Student: The target is a PH domain-containing protein from Paenisporosarcina.

Target sequence: MDNNQIPSAVNKDFLTKELGLIQHLNTTIFKKRDFFVLSPSVQNKSNGFDLREVSLNKYNRVAHNGYLLIRYKERFLIAKLANFRKKMMREELKATSTSKTSHWKFIVKETPTLHVVCQTDSDETYPLQEPSSNQLIKFFQ

Starting minibinder: QLTRKQQAVRRLVALFLRYMFDGGTDEEFREVFRAARRYSDDVKRIMQEAWDEALEILQRRRRR

Predicted starting complex, target first:
Amino acid sequence: MDNNQIPSAVNKDFLTKELGLIQHLNTTIFKKRDFFVLSPSVQNKSNGFDLREVSLNKYNRVAHNGYLLIRYKERFLIAKLANFRKKMMREELKATSTSKTSHWKFIVKETPTLHVVCQTDSDETYPLQEPSSNQLIKFFQ
Amino acid sequence: QLTRKQQAVRRLVALFLRYMFDGGTDEEFREVFRAARRYSDDVKRIMQEAWDEALEILQRRRRR
Repeated sequence: MDNNQIPSAVNKDFLTKELGLIQHLNTTIFKKRDFFVLSPSVQNKSNGFDLREVSLNKYNRVAHNGYLLIRYKERFLIAKLANFRKKMMREELKATSTSKTSHWKFIVKETPTLHVVCQTDSDETYPLQEPSSNQLIKFFQ
Repeated sequence: QLTRKQQAVRRLVALFLRYMFDGGTDEEFREVFRAARRYSDDVKRIMQEAWDEALEILQRRRRR
């Protein structure tokens, strides 16, 4: 079957071993110098992922150079976190949850171009870029 | 005179450099993507080249 269904741990190895990012505790937050990298993994067939408010509360726009780096199957999709947050993570776009954890739900779409769609408002979308692995290595040096 | 395609590509490269370094907005980025969409294969190639150029600039800034 498809060996491309790589466990989250393999894609995490790229972040830590090749990009040199340091995982914050056991979260999807990775750091290096002033870089703040929020890196959800999308390995399911629905192409969905969540971003939690408590993770965003740790982001300091003054002190951090923040990025959303989505581990999409075997691919890496990137957006600037401050801009993504401003458009896609507004209070009215939050999903309802039975847990006490506030979050936003998204889906990765590839047509007409790579982008994210907000699940609570399908009119809210955000474009994504797909640099190569080598470009990511250089970017985070 | 630049063609419509060439204008869109130049705007995209310029905006990409601003987006990565100088805080360009997502609305500006999306506008340039919409304008360049009909030339998607060329835009993808130019975006890859813009990544390489931006990375060279970034590395020079870090050495100083």

Tutor: Every structure here, and every effect on binding, comes from computation rather than experiment.

Student: Is p.Trp51Met in the binder beneficial, detrimental or neutral?

Tutor: Detrimental, by prediction. Trp51, in the binder's third helix, rests against the target's Ile78, Gln129, Pro131, Gln135 and Phe139. With methionine, no binding arrangement can be modelled reliably. A thin, flexible chain probably cannot cover the surface that the broad indole ring does. The starting design remains the incumbent, our best so far.

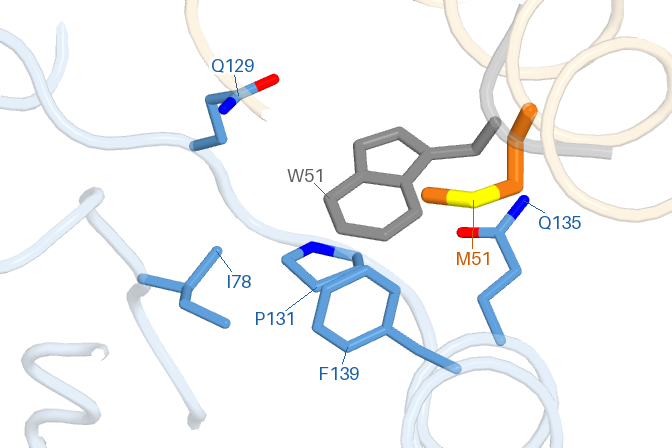
The p.Trp51Met variant on the earlier pose, near Ile78, Gln129, Pro131, Gln135 and Phe139, with the old side chain gray, the new one orange and target residues blue. Here and below, any dashes link polar atoms that lie close in one sampled model; the discussion ignores those that don't recur across predictions.

Student: Does p.Leu55Ile bind better or worse than the incumbent?

Tutor: Neither; predicted binding is about the same. One helical turn along from Trp51, Leu55 touches the target's Gln135, Lys138 and Phe139. Isoleucine keeps only Phe139. Elsewhere, binder Gly24 loses its backbone hydrogen bond to target Asn83, while binder Arg30 is no longer close to the similarly charged Lys87. These effects may cancel, and leucine stays.

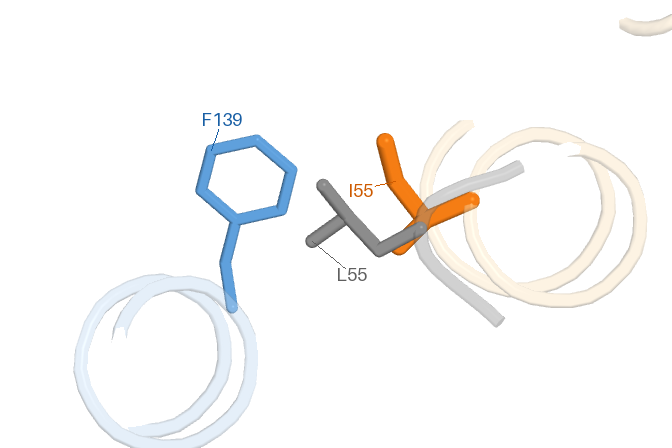
The p.Leu55Ile change beside target Phe139, with the old binder overlaid on the new pose.

Student: Is binding lost with p.Arg62Tyr?

Tutor: Yes, it is predicted to decline. Arg62, near the end of the third helix, hydrogen-bonds to the target's backbone at Phe139 and Gln141, despite lying near the target's positive Arg33. The tyrosine candidate has no dependable pose. A stiff ring with one hydroxyl probably cannot reproduce the bonds made by arginine's flexible, donor-rich side chain.

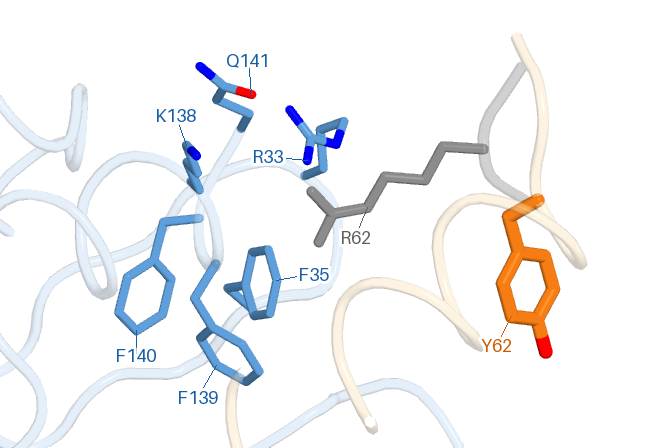
The p.Arg62Tyr variant on the earlier pose, near target Arg33, Phe139 and Gln141.

Student: Would p.Arg62Glu make a stronger or weaker candidate?

Tutor: Weaker, the prediction suggests, and its placement is uncertain. A negative charge might seem a good match for target Arg33, but glutamate cannot donate hydrogen bonds to backbone carbonyls. Those bonds appear to matter more than relieving the repulsion.

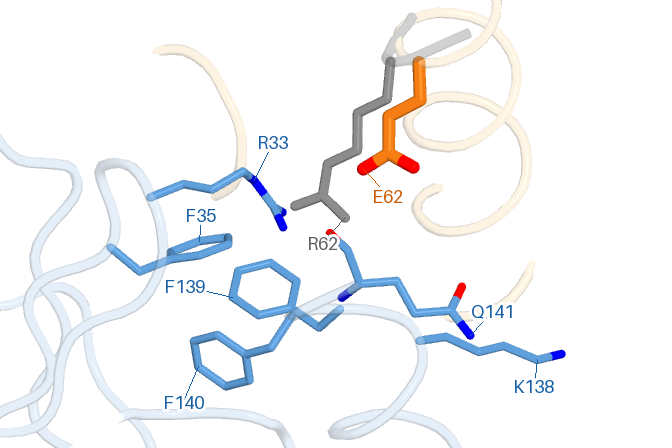
The p.Arg62Glu variant on the earlier pose, with target Arg33, Phe139 and Gln141.

Student: Briefly, p.Arg62Gln and binding?

Tutor: It is predicted to impair it, again without a trustworthy pose. Glutamine can donate hydrogen bonds, but it is shorter and uncharged. Taken together, the three replacements suggest that this end of the target favors arginine's combination of reach and charged donors. Arg62 stays.

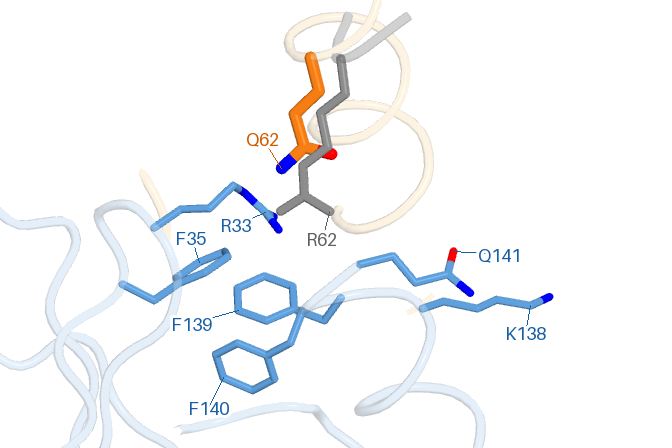
The p.Arg62Gln change near target Arg33, Lys138, Phe139 and Gln141.

Student: How would you label p.Leu55Phe?

Tutor: Detrimental, as computed. Leucine's fit against target Gln135, Lys138 and Phe139 gives way to a complex that cannot be modelled with confidence. Phenylalanine is hydrophobic too, so its larger, flatter shape is the likely difficulty.

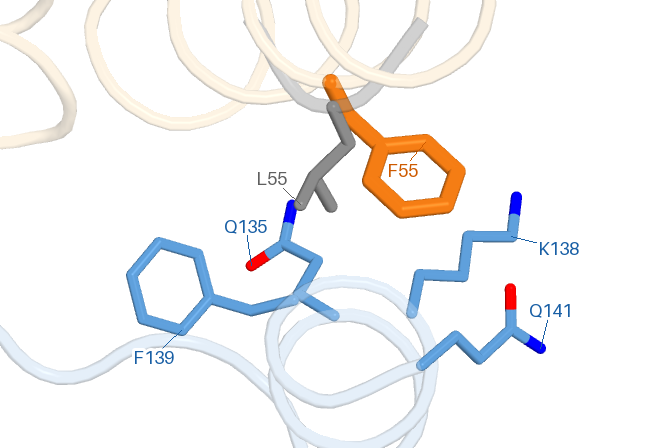
The p.Leu55Phe variant on the earlier pose, beside target Gln135, Lys138 and Phe139.

Student: Suppose I'm considering ordering p.Asp26Asn. Does it bind better or worse than the incumbent?

Tutor: Worse; predicted binding drops. Asp26, early in the binder's second helix, lies against target Tyr126, and the asparagine candidate has no reliable pose. The two side chains are nearly the same size, so that contact explains little. The negative charge may be what counts, with the target's Lys87 nearby.

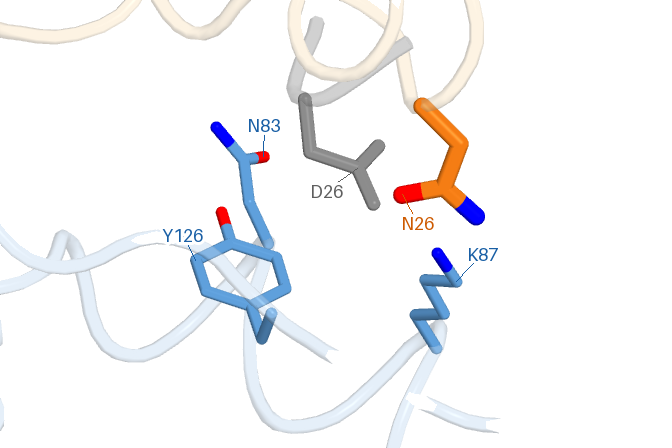
The p.Asp26Asn variant on the earlier pose, near target Asn83, Lys87 and Tyr126.

Student: Does p.Asp52Gly cost any binding?

Tutor: Yes, the prediction is a decline, with no well-defined complex. Asp52, in the third helix, hydrogen-bonds to target Gln135. Glycine removes that side chain and also tends to loosen helices, here right beside Trp51. Either effect could be responsible.

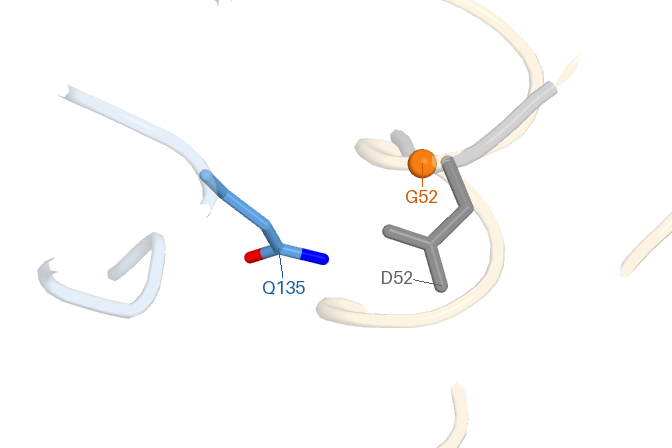
The p.Asp52Gly change beside target Gln135.

Student: Is p.Leu55Gly a stronger or weaker candidate?

Tutor: Weaker, going by the model, which cannot place it convincingly. Glycine has no side chain to set against target Gln135, Lys138 and Phe139, and it may destabilize the helix as well. The starting design is still the incumbent.

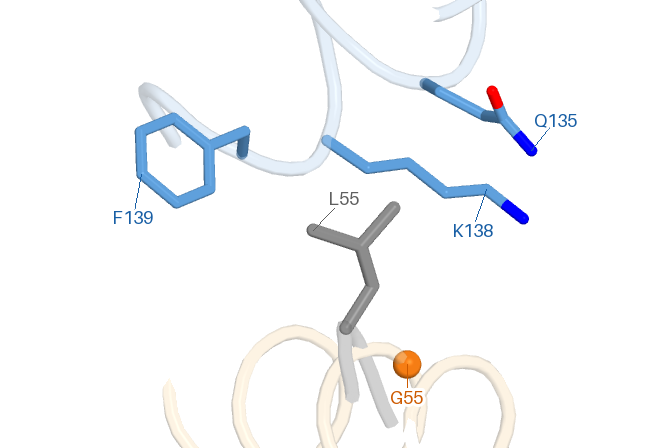
The p.Leu55Gly variant on the earlier pose, near target Gln135, Lys138 and Phe139.

Student: In short, what does p.Phe29His do to binding?

Tutor: It greatly improves predicted binding. Phe29, in the second helix, sits against target Pro127 and Gln129. Histidine keeps Pro127, adds Tyr126 and hydrogen-bonds to Gln129. A ring that both packs and offers polar nitrogens seems to suit this partly polar surface.

Other contacts change too: binder Met20 reaches target Ile78, binder Phe33 meets target Gln129, and Arg62 no longer sits close to the target's Arg33. This candidate becomes the incumbent, so His29 carries forward.

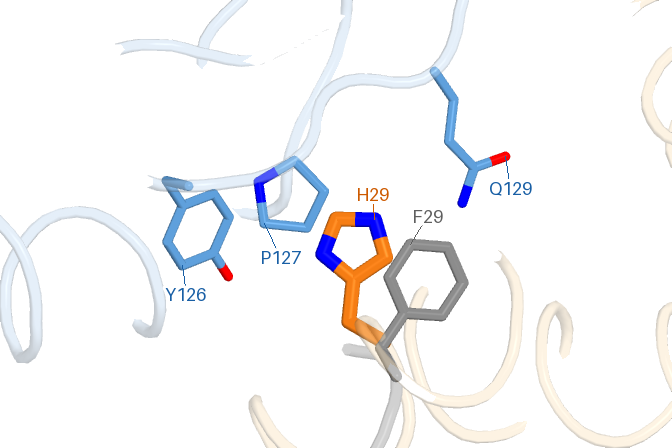
The p.Phe29His change among target Tyr126, Pro127 and Gln129.

Student: Beneficial, detrimental or neutral for p.Phe21Gln?

Tutor: Strongly detrimental, by prediction. In the incumbent, Phe21 on the first helix leans on target Phe139. With glutamine, no credible pose emerges. A polar amide is probably a poor substitute for a ring in that hydrophobic contact.

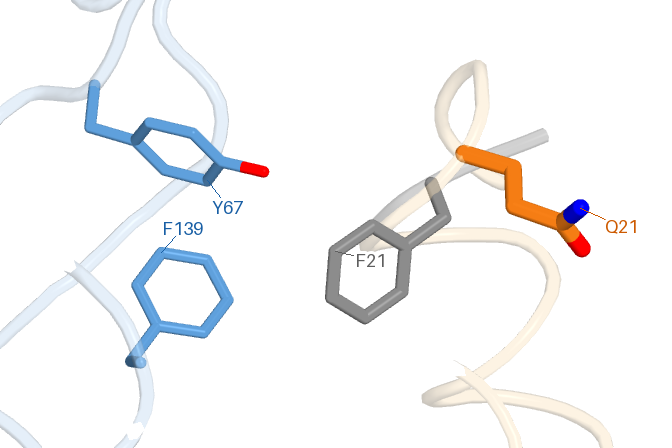
The p.Phe21Gln change near target Tyr67 and Phe139.

Student: Should p.Leu55Met bind better or worse than the incumbent?

Tutor: Much worse, as modelled. Methionine retains target Phe139 but gives up Gln135 and Lys138. Binder Lys44 gains a salt bridge to target Glu130, while binder Tyr19 loses its contacts with target Lys80 and Asn83. Isoleucine kept the same lone contact without a penalty, though in the starting design, so the local losses don't explain a drop this large.

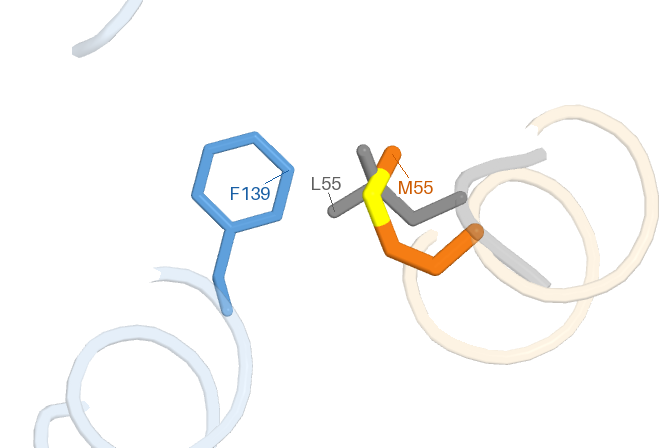
The p.Leu55Met change beside target Phe139, with the old binder overlaid on the new pose.

Student: Is binding lost with p.Phe33His?

Tutor: Yes, computed binding falls. Phe33, one turn beyond His29, covers target Pro127 and Gln129. Histidine holds only Pro127, and binder Arg30 loses its hydrogen bond to the backbone of target Thr125. The swap that helped at position 29 does not transfer; this spot apparently prefers the larger, more hydrophobic ring.

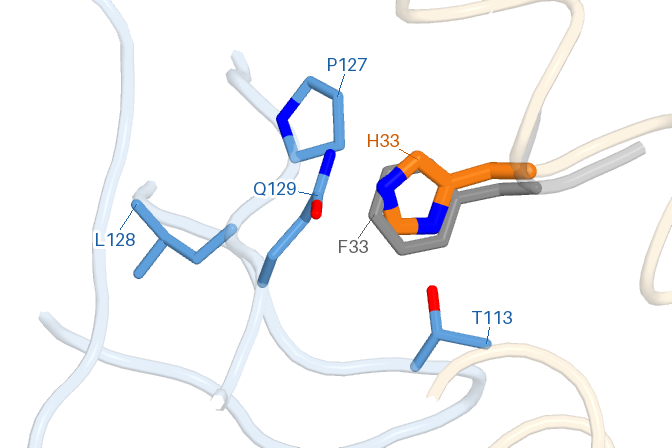
The p.Phe33His change near target Thr113, Pro127, Leu128 and Gln129.

Student: Would p.Leu55Ala be stronger or weaker?

Tutor: Far weaker, the model suggests. Alanine touches only Phe139 of leucine's target partners, and the binder shifts position. Its Tyr19 gives up its hold on target Lys80 and its packing against Asn83, instead meeting Pro127 and forming backbone hydrogen bonds with Asn83 and Tyr126. Across the substitutions at position 55, a branched aliphatic side chain of leucine's size seems to seat the helix best.

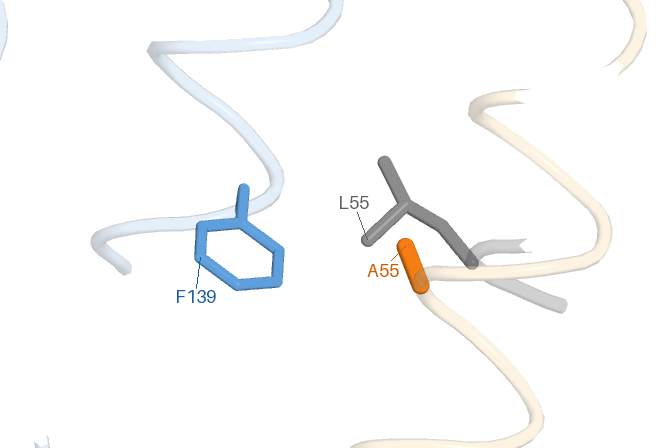
The p.Leu55Ala change beside target Phe139, with the old binder overlaid on the new pose.

Student: p.Gln48Arg and binding?

Tutor: It impairs predicted binding. Gln48, in the third helix, hydrogen-bonds to the backbone of target Glu130, and to Gln135 through both its side chain and its backbone. Arginine keeps the bonds involving backbone and touches target Ser132, but loses the side-chain bond to Gln135.

Binder Phe33 gains target Pro112 and His115, while Tyr19 trades Lys80 and Asn83 for Pro127. Glutamine's compact amide may bridge Glu130 and Gln135 better, though the wider rearrangement blurs the cause. The incumbent holds.

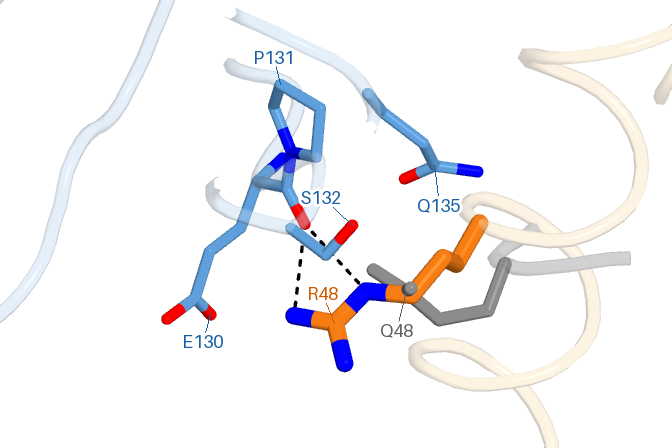
The p.Gln48Arg change among target Glu130, Pro131, Ser132 and Gln135.

Student: Which label fits p.His29Val?

Tutor: Detrimental, and by a wide predicted margin, with no reliable pose. Valine lacks both the ring that lies against target Tyr126 and Pro127 and the nitrogens that can bond to Gln129. The three residues seen here suggest that this position favors a flat ring, preferably a polar one.

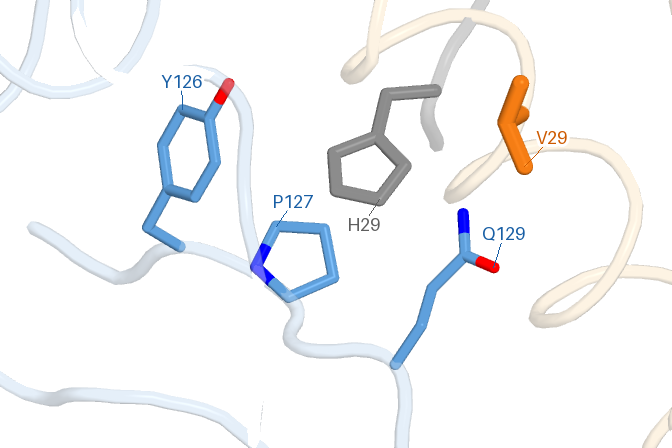
The p.His29Val variant on the earlier pose, near target Tyr126, Pro127 and Gln129.

Student: Does p.Tyr19Asn bind better or worse than the incumbent?

Tutor: Far better, according to the prediction. Tyr19, in the first helix, lies against target Lys80 and Asn83 and hydrogen-bonds to Tyr126 and the Lys80 backbone. Asparagine only grazes Gln129, and binder Met20 also loses target Tyr67 and Ile78.

The gains are backbone hydrogen bonds: binder Phe16 to target Gln129, and Gly23, in the loop after the first helix, to target Asn83 and Tyr126. Removing the bulky ring may let that stretch settle closer, so the benefit looks indirect. This candidate becomes the incumbent.

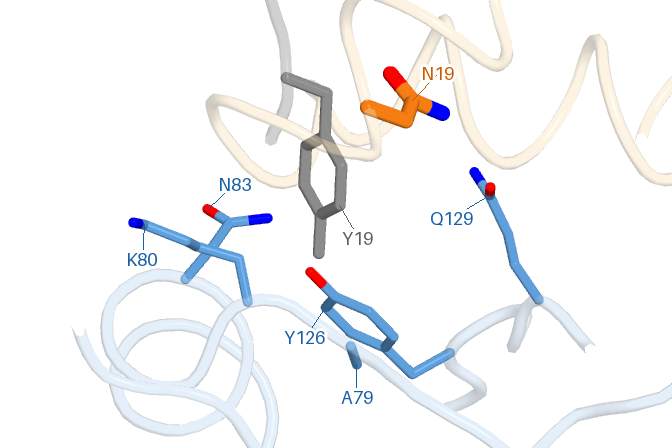
The p.Tyr19Asn change near target Lys80, Asn83, Tyr126 and Gln129.

Student: Which design comes out best overall?

Tutor: The one combining p.Phe29His and p.Tyr19Asn. Its predicted binding is far better than that of the starting design, and its interface is modelled with confidence.

Its sequence: QLTRKQQAVRRLVALFLRNMFDGGTDEEHREVFRAARRYSDDVKRIMQEAWDEALEILQRRRRR

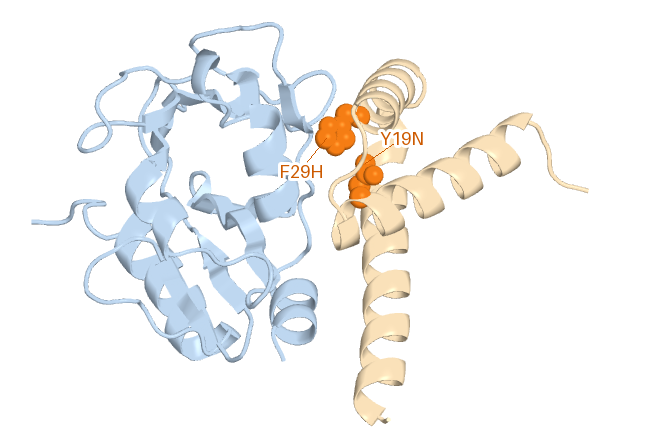
The final complex, with the target pale blue, the binder pale orange and the side chains that differ from the start as orange spheres.

Student: What does this target want from a binder?

Tutor: The predictions favor hydrophobic cover around the target's Phe139, supplied by the binder's Trp51, Leu55, Leu58 and Met20. Position 51 favors a broad ring and position 55 a medium-sized, branched side chain. Phe21 is worth keeping too, although it shows no direct contact in the final model. Around that patch, Gln48 and Asp52 hydrogen-bond to target Gln135, and Arg62 reaches the target's backbone, now at Lys138 and Phe139, despite the nearby Arg33.

Around target Pro127, the predictions favor a polar ring at binder position 29 and a hydrophobic one at 33. In the final model, His29 still rests on Tyr126 and Pro127 but hydrogen-bonds to target Lys87, which also forms a salt bridge with binder Asp26. A smaller residue at position 19, asparagine here, seems to leave room for backbone bonds from Gly23.

They argue against glycine at 52 or 55, arginine at 48, neutralizing Asp26, removing the rings at 21, 29 or 51, and replacing Arg62 merely to relieve a repulsion.